Antibody Fv substitutions against a Desulfuromonadia toxin

Target, a toxin from Desulfuromonadia (possibly a single domain of it): MQEFHYFPTPNFAARLSKIEKHDPPGHARILGVIDRLLKNPGDADGWMHGAFQGRLKKYVGRRDYRLIYHWCELCRKEGKKFEDKCGFCQQVQDNSVVFFEIYHKNEANRI

Starting Fv: VH: QVQLQQPGTDLVKPGASVKLSCKASGYDFTSHRMHWVKQRPGQGLEWIGNIDPDKGSTNQNEKFKNKATLTVDKSSSTAYMHLSSLTSEDSAVYYCAINSWKLLYWGQGTTLTVSS VL: DIVMTQSQKFMSTSVGDRVSVTCKASQNVVNVVAWYQQKPGQSPKALIYSASKRASGVPDRFTGSGSGTDFTLTISDVQSEDLTEYFCEQNYLSPFTFGGGTKLEIK

Antibody residues are marked HC (heavy chain) or LC (light chain) and numbered sequentially along each chain; unmarked residues belong to the toxin. All structures and binding outcomes here come from computation, and none has been measured.

The site centres on the toxin's N-terminal segment, including the strand from His5 to Pro8. In the starting model, HC CDR-H1 meets Met1 and Glu3, while the light chain follows the strand to Pro10. HC Trp101 lies against Tyr6 and the helical residues Leu31, Ile34, Asp35 and Leu38. Both chains also reach the stretch from Gln91 to Asn95. Each mutant is built on and compared with the baseline, the best design up to that point.

1. HC Lys55→Met leaves computed binding about the same. The CDR-H2 lysine forms a salt bridge with Glu73, whereas the uncharged methionine finds no stable partner. The bridge seems to contribute little, as is common for charge pairs exposed to water. The baseline keeps lysine.

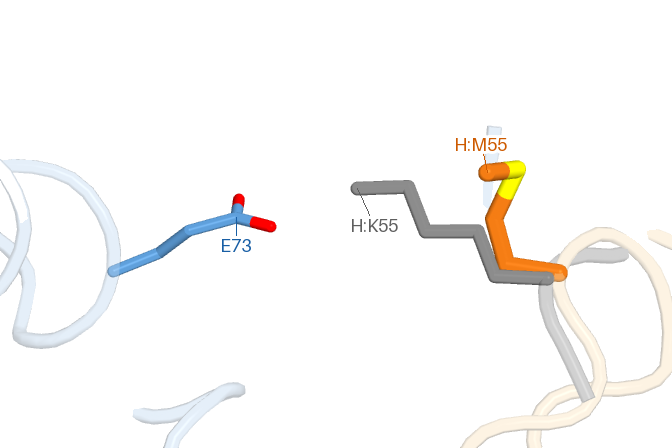
HC Lys55→Met beside Glu73, with the old side chain in gray, the new one in orange and toxin residues in blue. Dashes in these pictures mark polar contacts in a single prediction; a bond that most other predictions lack is treated as absent in the text.

2. LC Phe96→Arg makes no real difference to predicted affinity. The CDR-L3 ring rests against His5, and arginine makes no lasting contact in its place. HC His32 also loses its packing on Glu3, and the hydrogen bonds from HC Asn50 to Gln93 and from LC Tyr92 to the Pro8 backbone disappear. The contacts do not explain why these losses are tolerated. Phenylalanine stays.

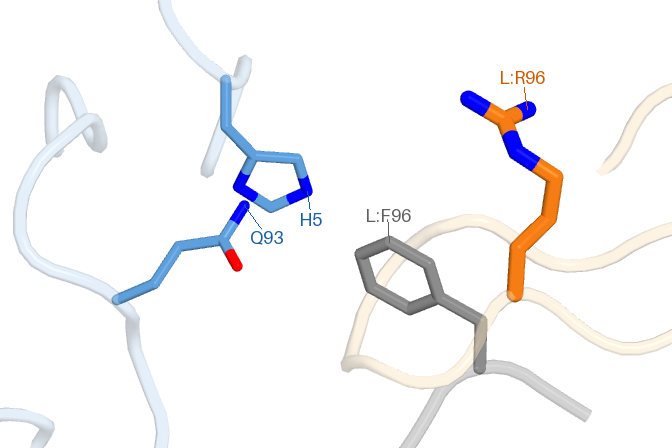
LC Phe96→Arg with the toxin's His5 and Gln93.

3. HC Lys55→Tyr performs on a par with the baseline in silico. The Glu73 salt bridge goes again and the ring does not settle on the toxin, although HC Arg33 picks up packing against Gln2. Two different uncharged replacements now suggest that the charge is dispensable. The baseline is unchanged.

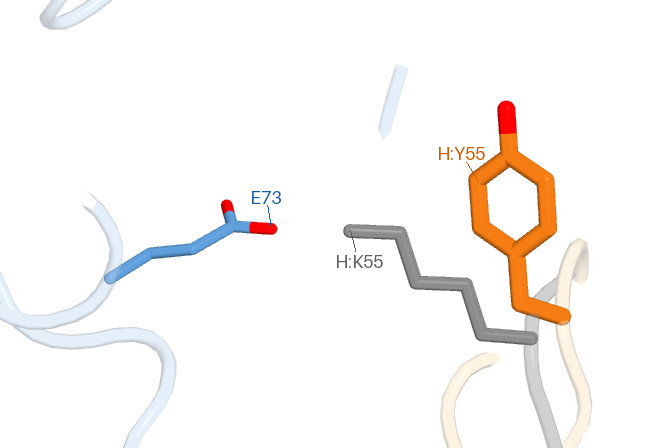
HC Lys55→Tyr near the toxin's Glu73.

4. HC Arg33→Leu is predicted to bind worse. Both side chains lie against Asn95 from CDR-H1, so no lost contact accounts for the drop. Arginine's long, polar side chain may simply suit this amide-rich patch better than a branched hydrocarbon does. Arginine is retained.

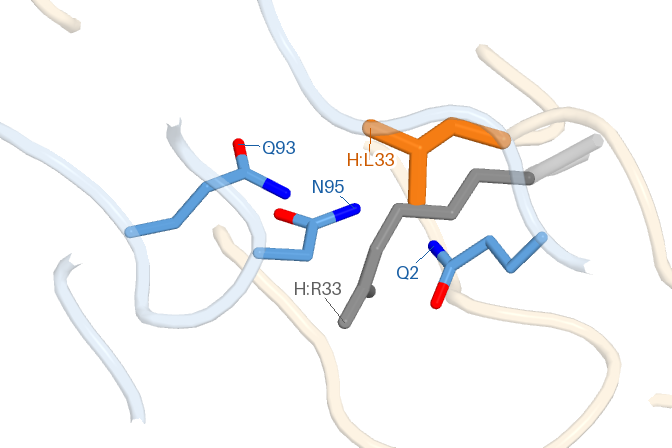
HC Arg33→Leu with Gln2, Gln93 and Asn95 of the toxin.

5. With HC Ser100→Gln, computed binding goes down. The small CDR-H3 serine only grazes Glu3. The mutant yields no reliable model of the complex, so its contacts cannot be read, but a longer side chain may crowd the toxin's N-terminal segment. The substitution is dropped.

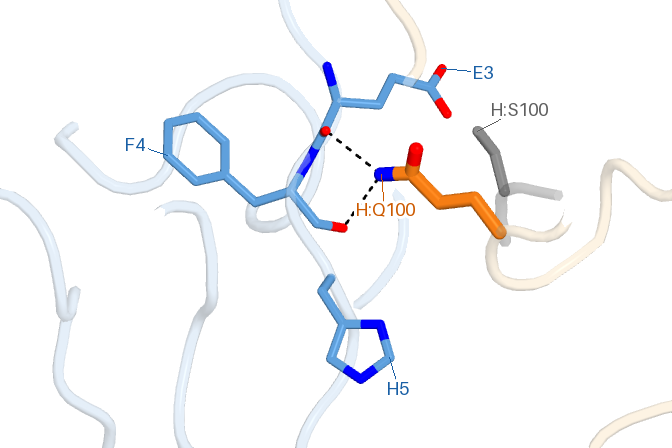
HC Ser100→Gln beside the toxin's Glu3, Phe4 and His5.

6. HC Thr30→Ile comes out level in the prediction. Threonine brushes Met1 and Gln2, and isoleucine brushes only Gln2. This CDR-H1 position appears too peripheral for extra hydrophobic surface to be buried, and the baseline keeps threonine.

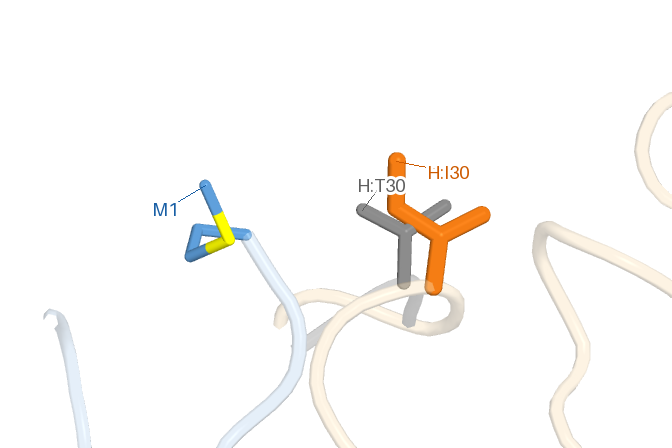
HC Thr30→Ile near the toxin's Met1.

7. The double mutant HC Asn50→Gly and HC Ser100→Leu underperforms in silico. In the baseline, the CDR-H2 asparagine hydrogen-bonds to Gln93 and the serine sits lightly against Glu3. The mutant's placement on the toxin is uncertain. Glycine cannot supply the side-chain hydrogen bond, and leucine may be too bulky, as suspected for glutamine, but the two effects cannot be separated. Neither substitution is kept.

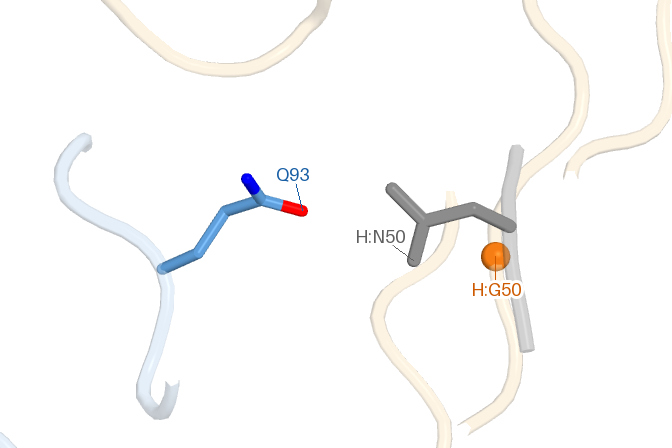
HC Asn50→Gly, one substitution of the pair, with the toxin's Gln93.

8. For HC His32→Lys with HC Trp101→Arg, predicted affinity is lower. Lysine turns the histidine's packing on Glu3 into a salt bridge. Arginine forms another with Asp35, where tryptophan made a hydrogen bond, and still lies against Tyr6. However, it gives up the packing on Leu31, Ile34 and Leu38 and the backbone hydrogen bond to Glu3. The new charge pairs probably cannot repay the loss of that hydrophobic cover, though neither substitution is tested alone. Both are discarded.

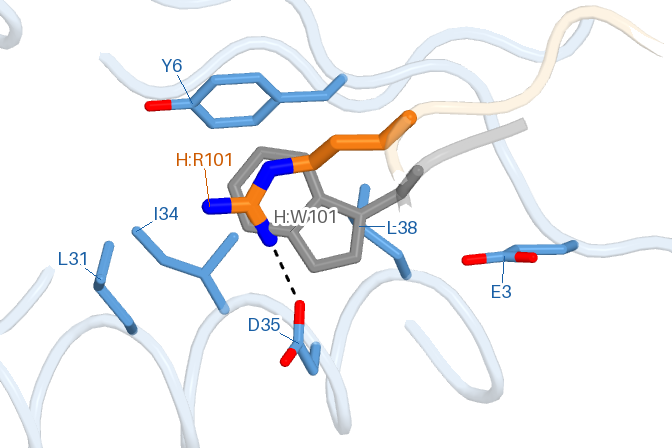
HC Trp101→Arg, one substitution of the pair, among the toxin's Glu3, Tyr6, Leu31, Ile34, Asp35 and Leu38.

9. LC Asn31→Asp with LC Lys53→Tyr is predicted to bind better. In CDR-L2, lysine hardly reaches His27 and Leu31, while tyrosine packs against both and hydrogen-bonds to His27. A ring with a hydroxyl is a natural match for this partly greasy, partly polar helix face. In CDR-L1, asparagine skims Pro8, and aspartate extends that light contact to Tyr6 and Ala13. Nearby, LC Val30 gains packing on Thr9 and LC Val32 on Tyr6. The improvement belongs to the pair, and both enter the baseline.

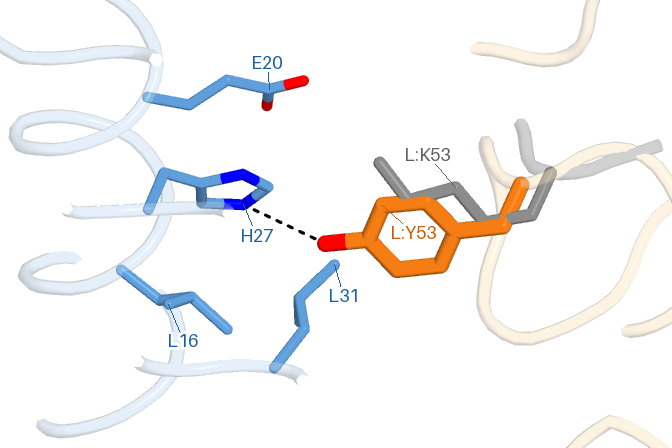
LC Lys53→Tyr, one substitution of the pair, with the toxin's Leu16, Glu20, His27 and Leu31.

10. LC Asp31→Phe comes out far behind in the prediction. The ring packs against Tyr6, Pro8, Ala13 and Leu16, much more closely than aspartate does. Yet the new packing of LC Val30 and LC Val32 is lost, along with a backbone hydrogen bond between LC Ser94 and Gln91. The bulky ring may push the light chain out of position, so that a local gain costs contacts in two loops. Aspartate stays.

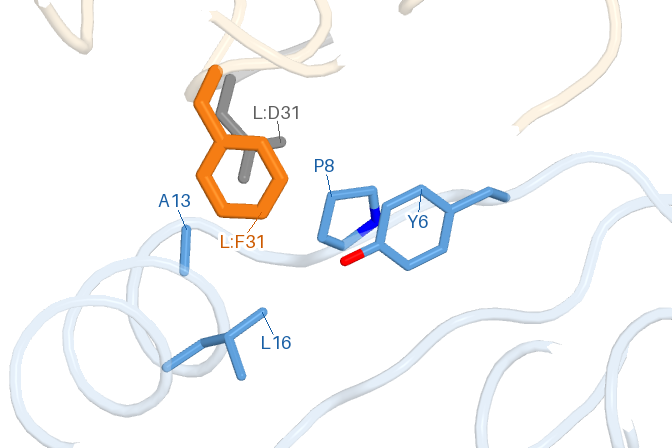
LC Asp31→Phe with the toxin's Tyr6, Pro8, Ala13 and Leu16.

11. LC Tyr53→Arg leaves predicted affinity essentially unchanged. Arginine keeps the hydrogen bond to His27 and the packing on Leu31, while packing on His27 lapses, as does that of LC Val32 on Tyr6. Its long stem and flat, polar tip seem able to do much of the tyrosine's job. Tyrosine remains in the baseline.

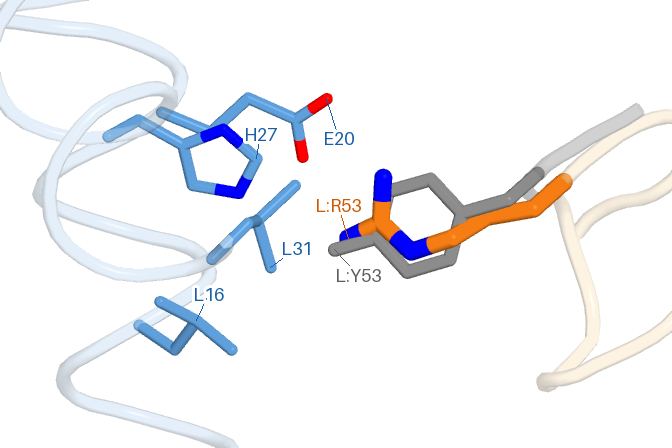
LC Tyr53→Arg with the toxin's Leu16, Glu20, His27 and Leu31.

12. With HC Ser100→Thr, computed binding holds steady. The added methyl group turns a glancing contact with Glu3 into real packing, without an evident benefit. Set beside the glutamine and leucine mutants, this suggests room for a small side chain only. Serine is kept.

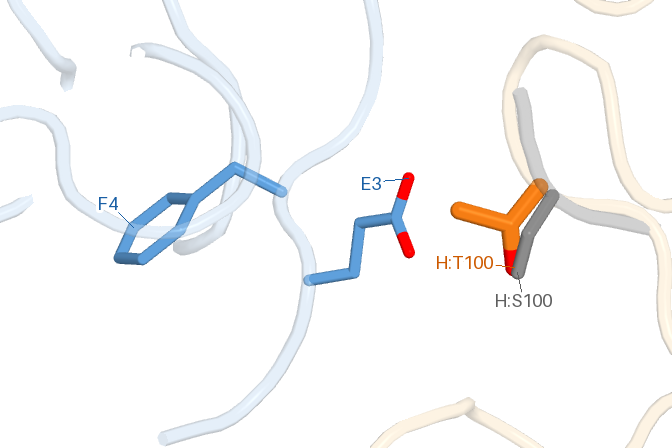
HC Ser100→Thr beside the toxin's Glu3 and Phe4.

13. LC Tyr53→Val underperforms the baseline in silico. Valine makes no stable contact, giving up the hydrogen bond to His27 and the packing on His27 and Leu31. New packing of LC Val30 on Ala13 does not compensate. Since arginine is tolerated, the position appears to need reach and a suitable polar tip more than hydrophobicity alone. Tyrosine stays.

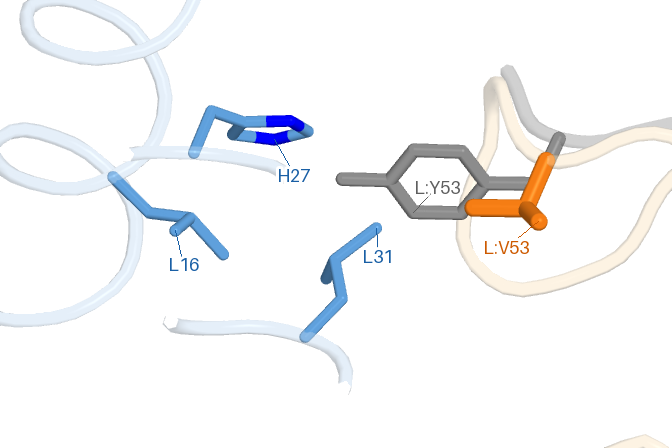
LC Tyr53→Val with the toxin's Leu16, His27 and Leu31.

14. With LC Val30→Ala, computed binding goes up. Valine presses against Pro8, Thr9 and Pro10, whereas alanine only brushes these and Ala13. Its neighbours gain instead: LC Asn28 packs on Pro10, and LC Asp31 both packs against and hydrogen-bonds to Tyr6. Trimming the side chain probably lets CDR-L1 settle closer to the toxin. Although HC Asn59 loses its hydrogen bond and packing with Gln93, this mutant becomes the baseline.

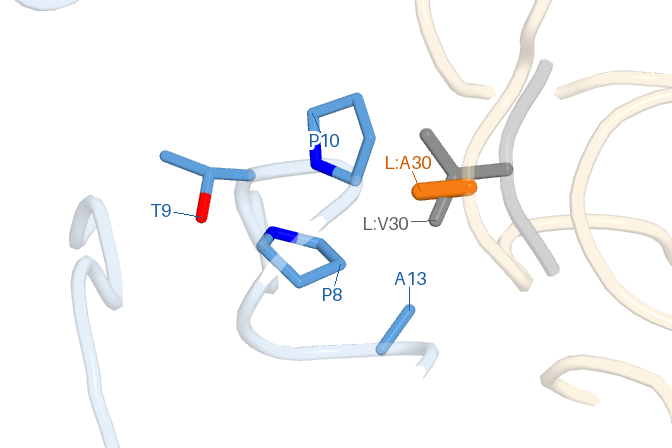
LC Val30→Ala with the toxin's Pro8, Thr9, Pro10 and Ala13.

15. LC Ser94→Val comes out ahead in the prediction. Serine holds Gln91 through backbone hydrogen bonds, which valine preserves while adding side-chain packing on the same residue. HC Asn59 also regains its hydrogen bond to Gln93. The branched side chain may steady this part of CDR-L3 and shield its hydrogen bonds from water. Valine is carried forward.

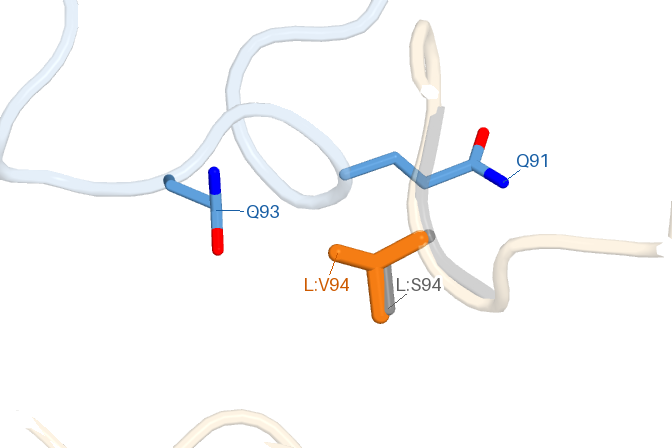
LC Ser94→Val with the toxin's Gln91 and Gln93.

16. For HC Trp101→Gln, predicted affinity is lower. In the current baseline, the indole packs against Tyr6, Leu31, Ile34, Asp35 and Leu38, and glutamine retains only Tyr6 and Leu38. Like the earlier arginine mutant, this suggests that a flexible polar chain cannot replace a broad ring on this largely hydrophobic patch. Tryptophan is retained.

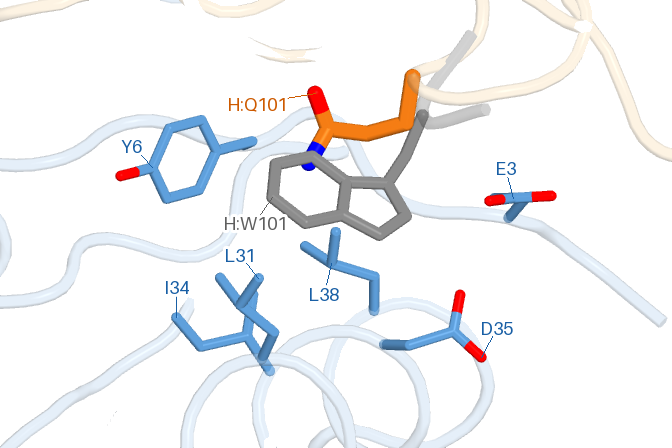
HC Trp101→Gln among the toxin's Glu3, Tyr6, Leu31, Ile34, Asp35 and Leu38.

17. HC Ser100→Thr with LC Tyr53→Arg is predicted to bind about as well as the baseline. Threonine again firms up the contact with Glu3. Arginine keeps the tyrosine's packing on Leu31 but this time loses His27 altogether, while HC Trp101 gains a hydrogen bond to Asp35. Each substitution is neutral alone on an earlier baseline, and combining them reveals no advantage. Neither is adopted.

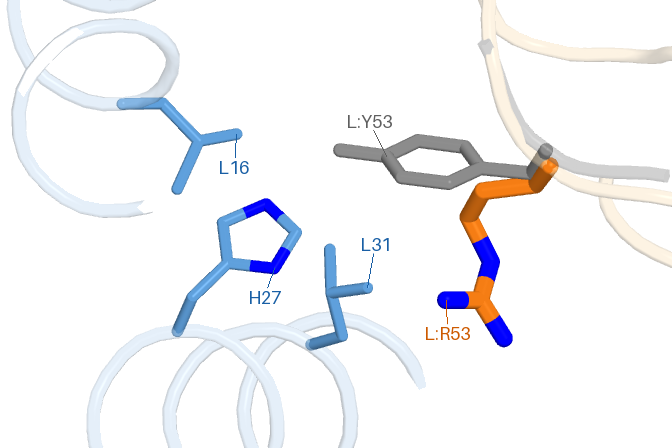
LC Tyr53→Arg, one substitution of the pair, with the toxin's Leu16, His27 and Leu31.

18. LC Phe96→Tyr matches the baseline in silico. The phenylalanine now rests against Gln93, and tyrosine keeps that packing and adds a hydrogen bond. At the same time, HC Asn59 loses its own bond to Gln93, so the mutant may merely exchange one partner for another. Phenylalanine stays.

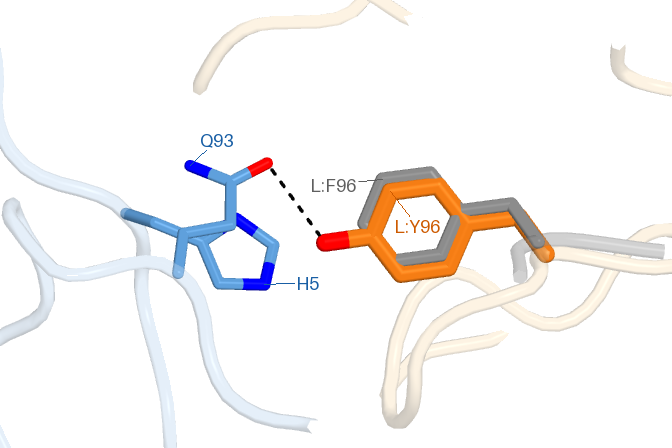
LC Phe96→Tyr with the toxin's His5 and Gln93.

The best design overall is mutant 15, which carries LC Val30→Ala, LC Asn31→Asp, LC Lys53→Tyr and LC Ser94→Val with an unchanged heavy chain. It is predicted to bind far better than the starting Fv, and its interface is modelled with confidence.

Final Fv: VH: QVQLQQPGTDLVKPGASVKLSCKASGYDFTSHRMHWVKQRPGQGLEWIGNIDPDKGSTNQNEKFKNKATLTVDKSSSTAYMHLSSLTSEDSAVYYCAINSWKLLYWGQGTTLTVSS VL: DIVMTQSQKFMSTSVGDRVSVTCKASQNVADVVAWYQQKPGQSPKALIYSASYRASGVPDRFTGSGSGTDFTLTISDVQSEDLTEYFCEQNYLVPFTFGGGTKLEIK

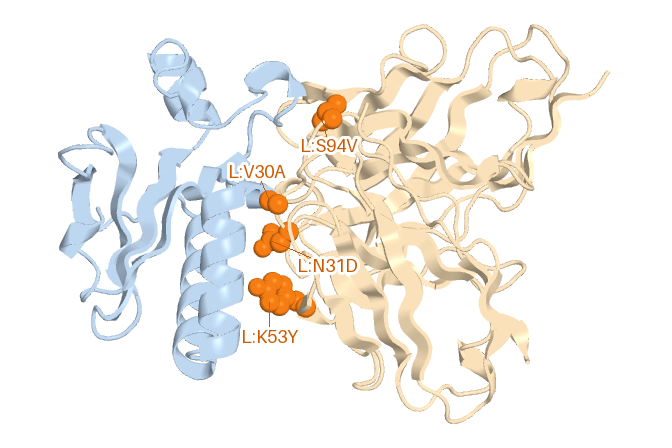
The whole final complex, with the toxin in pale blue, the Fv in pale orange and the side chains that differ from the start as orange spheres.

Against this toxin, the predictions favor a broad aromatic side chain at HC Trp101, covering Tyr6 and the helix from Leu31 to Leu38. The adjoining His27 and Leu31 surface suits tyrosine at LC position 53, with arginine about equal. Along Tyr6 to Pro10, the models prefer a compact CDR-L1, with LC Ala30 leaving room for LC Asp31 to hydrogen-bond to Tyr6. At Gln91 they favor LC Val94, which adds packing to existing backbone hydrogen bonds. HC Arg33 is worth keeping beside Asn95. HC Ser31, LC Asn91 and LC Tyr92 also hydrogen-bond to the N-terminal segment in both the starting and final models, although their importance is untested.

The predictions argue against a bulky ring at LC position 31, a short hydrophobic residue at LC position 53, leucine at HC position 33, a polar replacement for HC Trp101, and side chains larger than threonine at HC position 100. HC positions 30 and 55 and LC position 96 tolerate the substitutions tried but gain nothing from them. An added contact seems to help only when the surrounding loops keep their fit.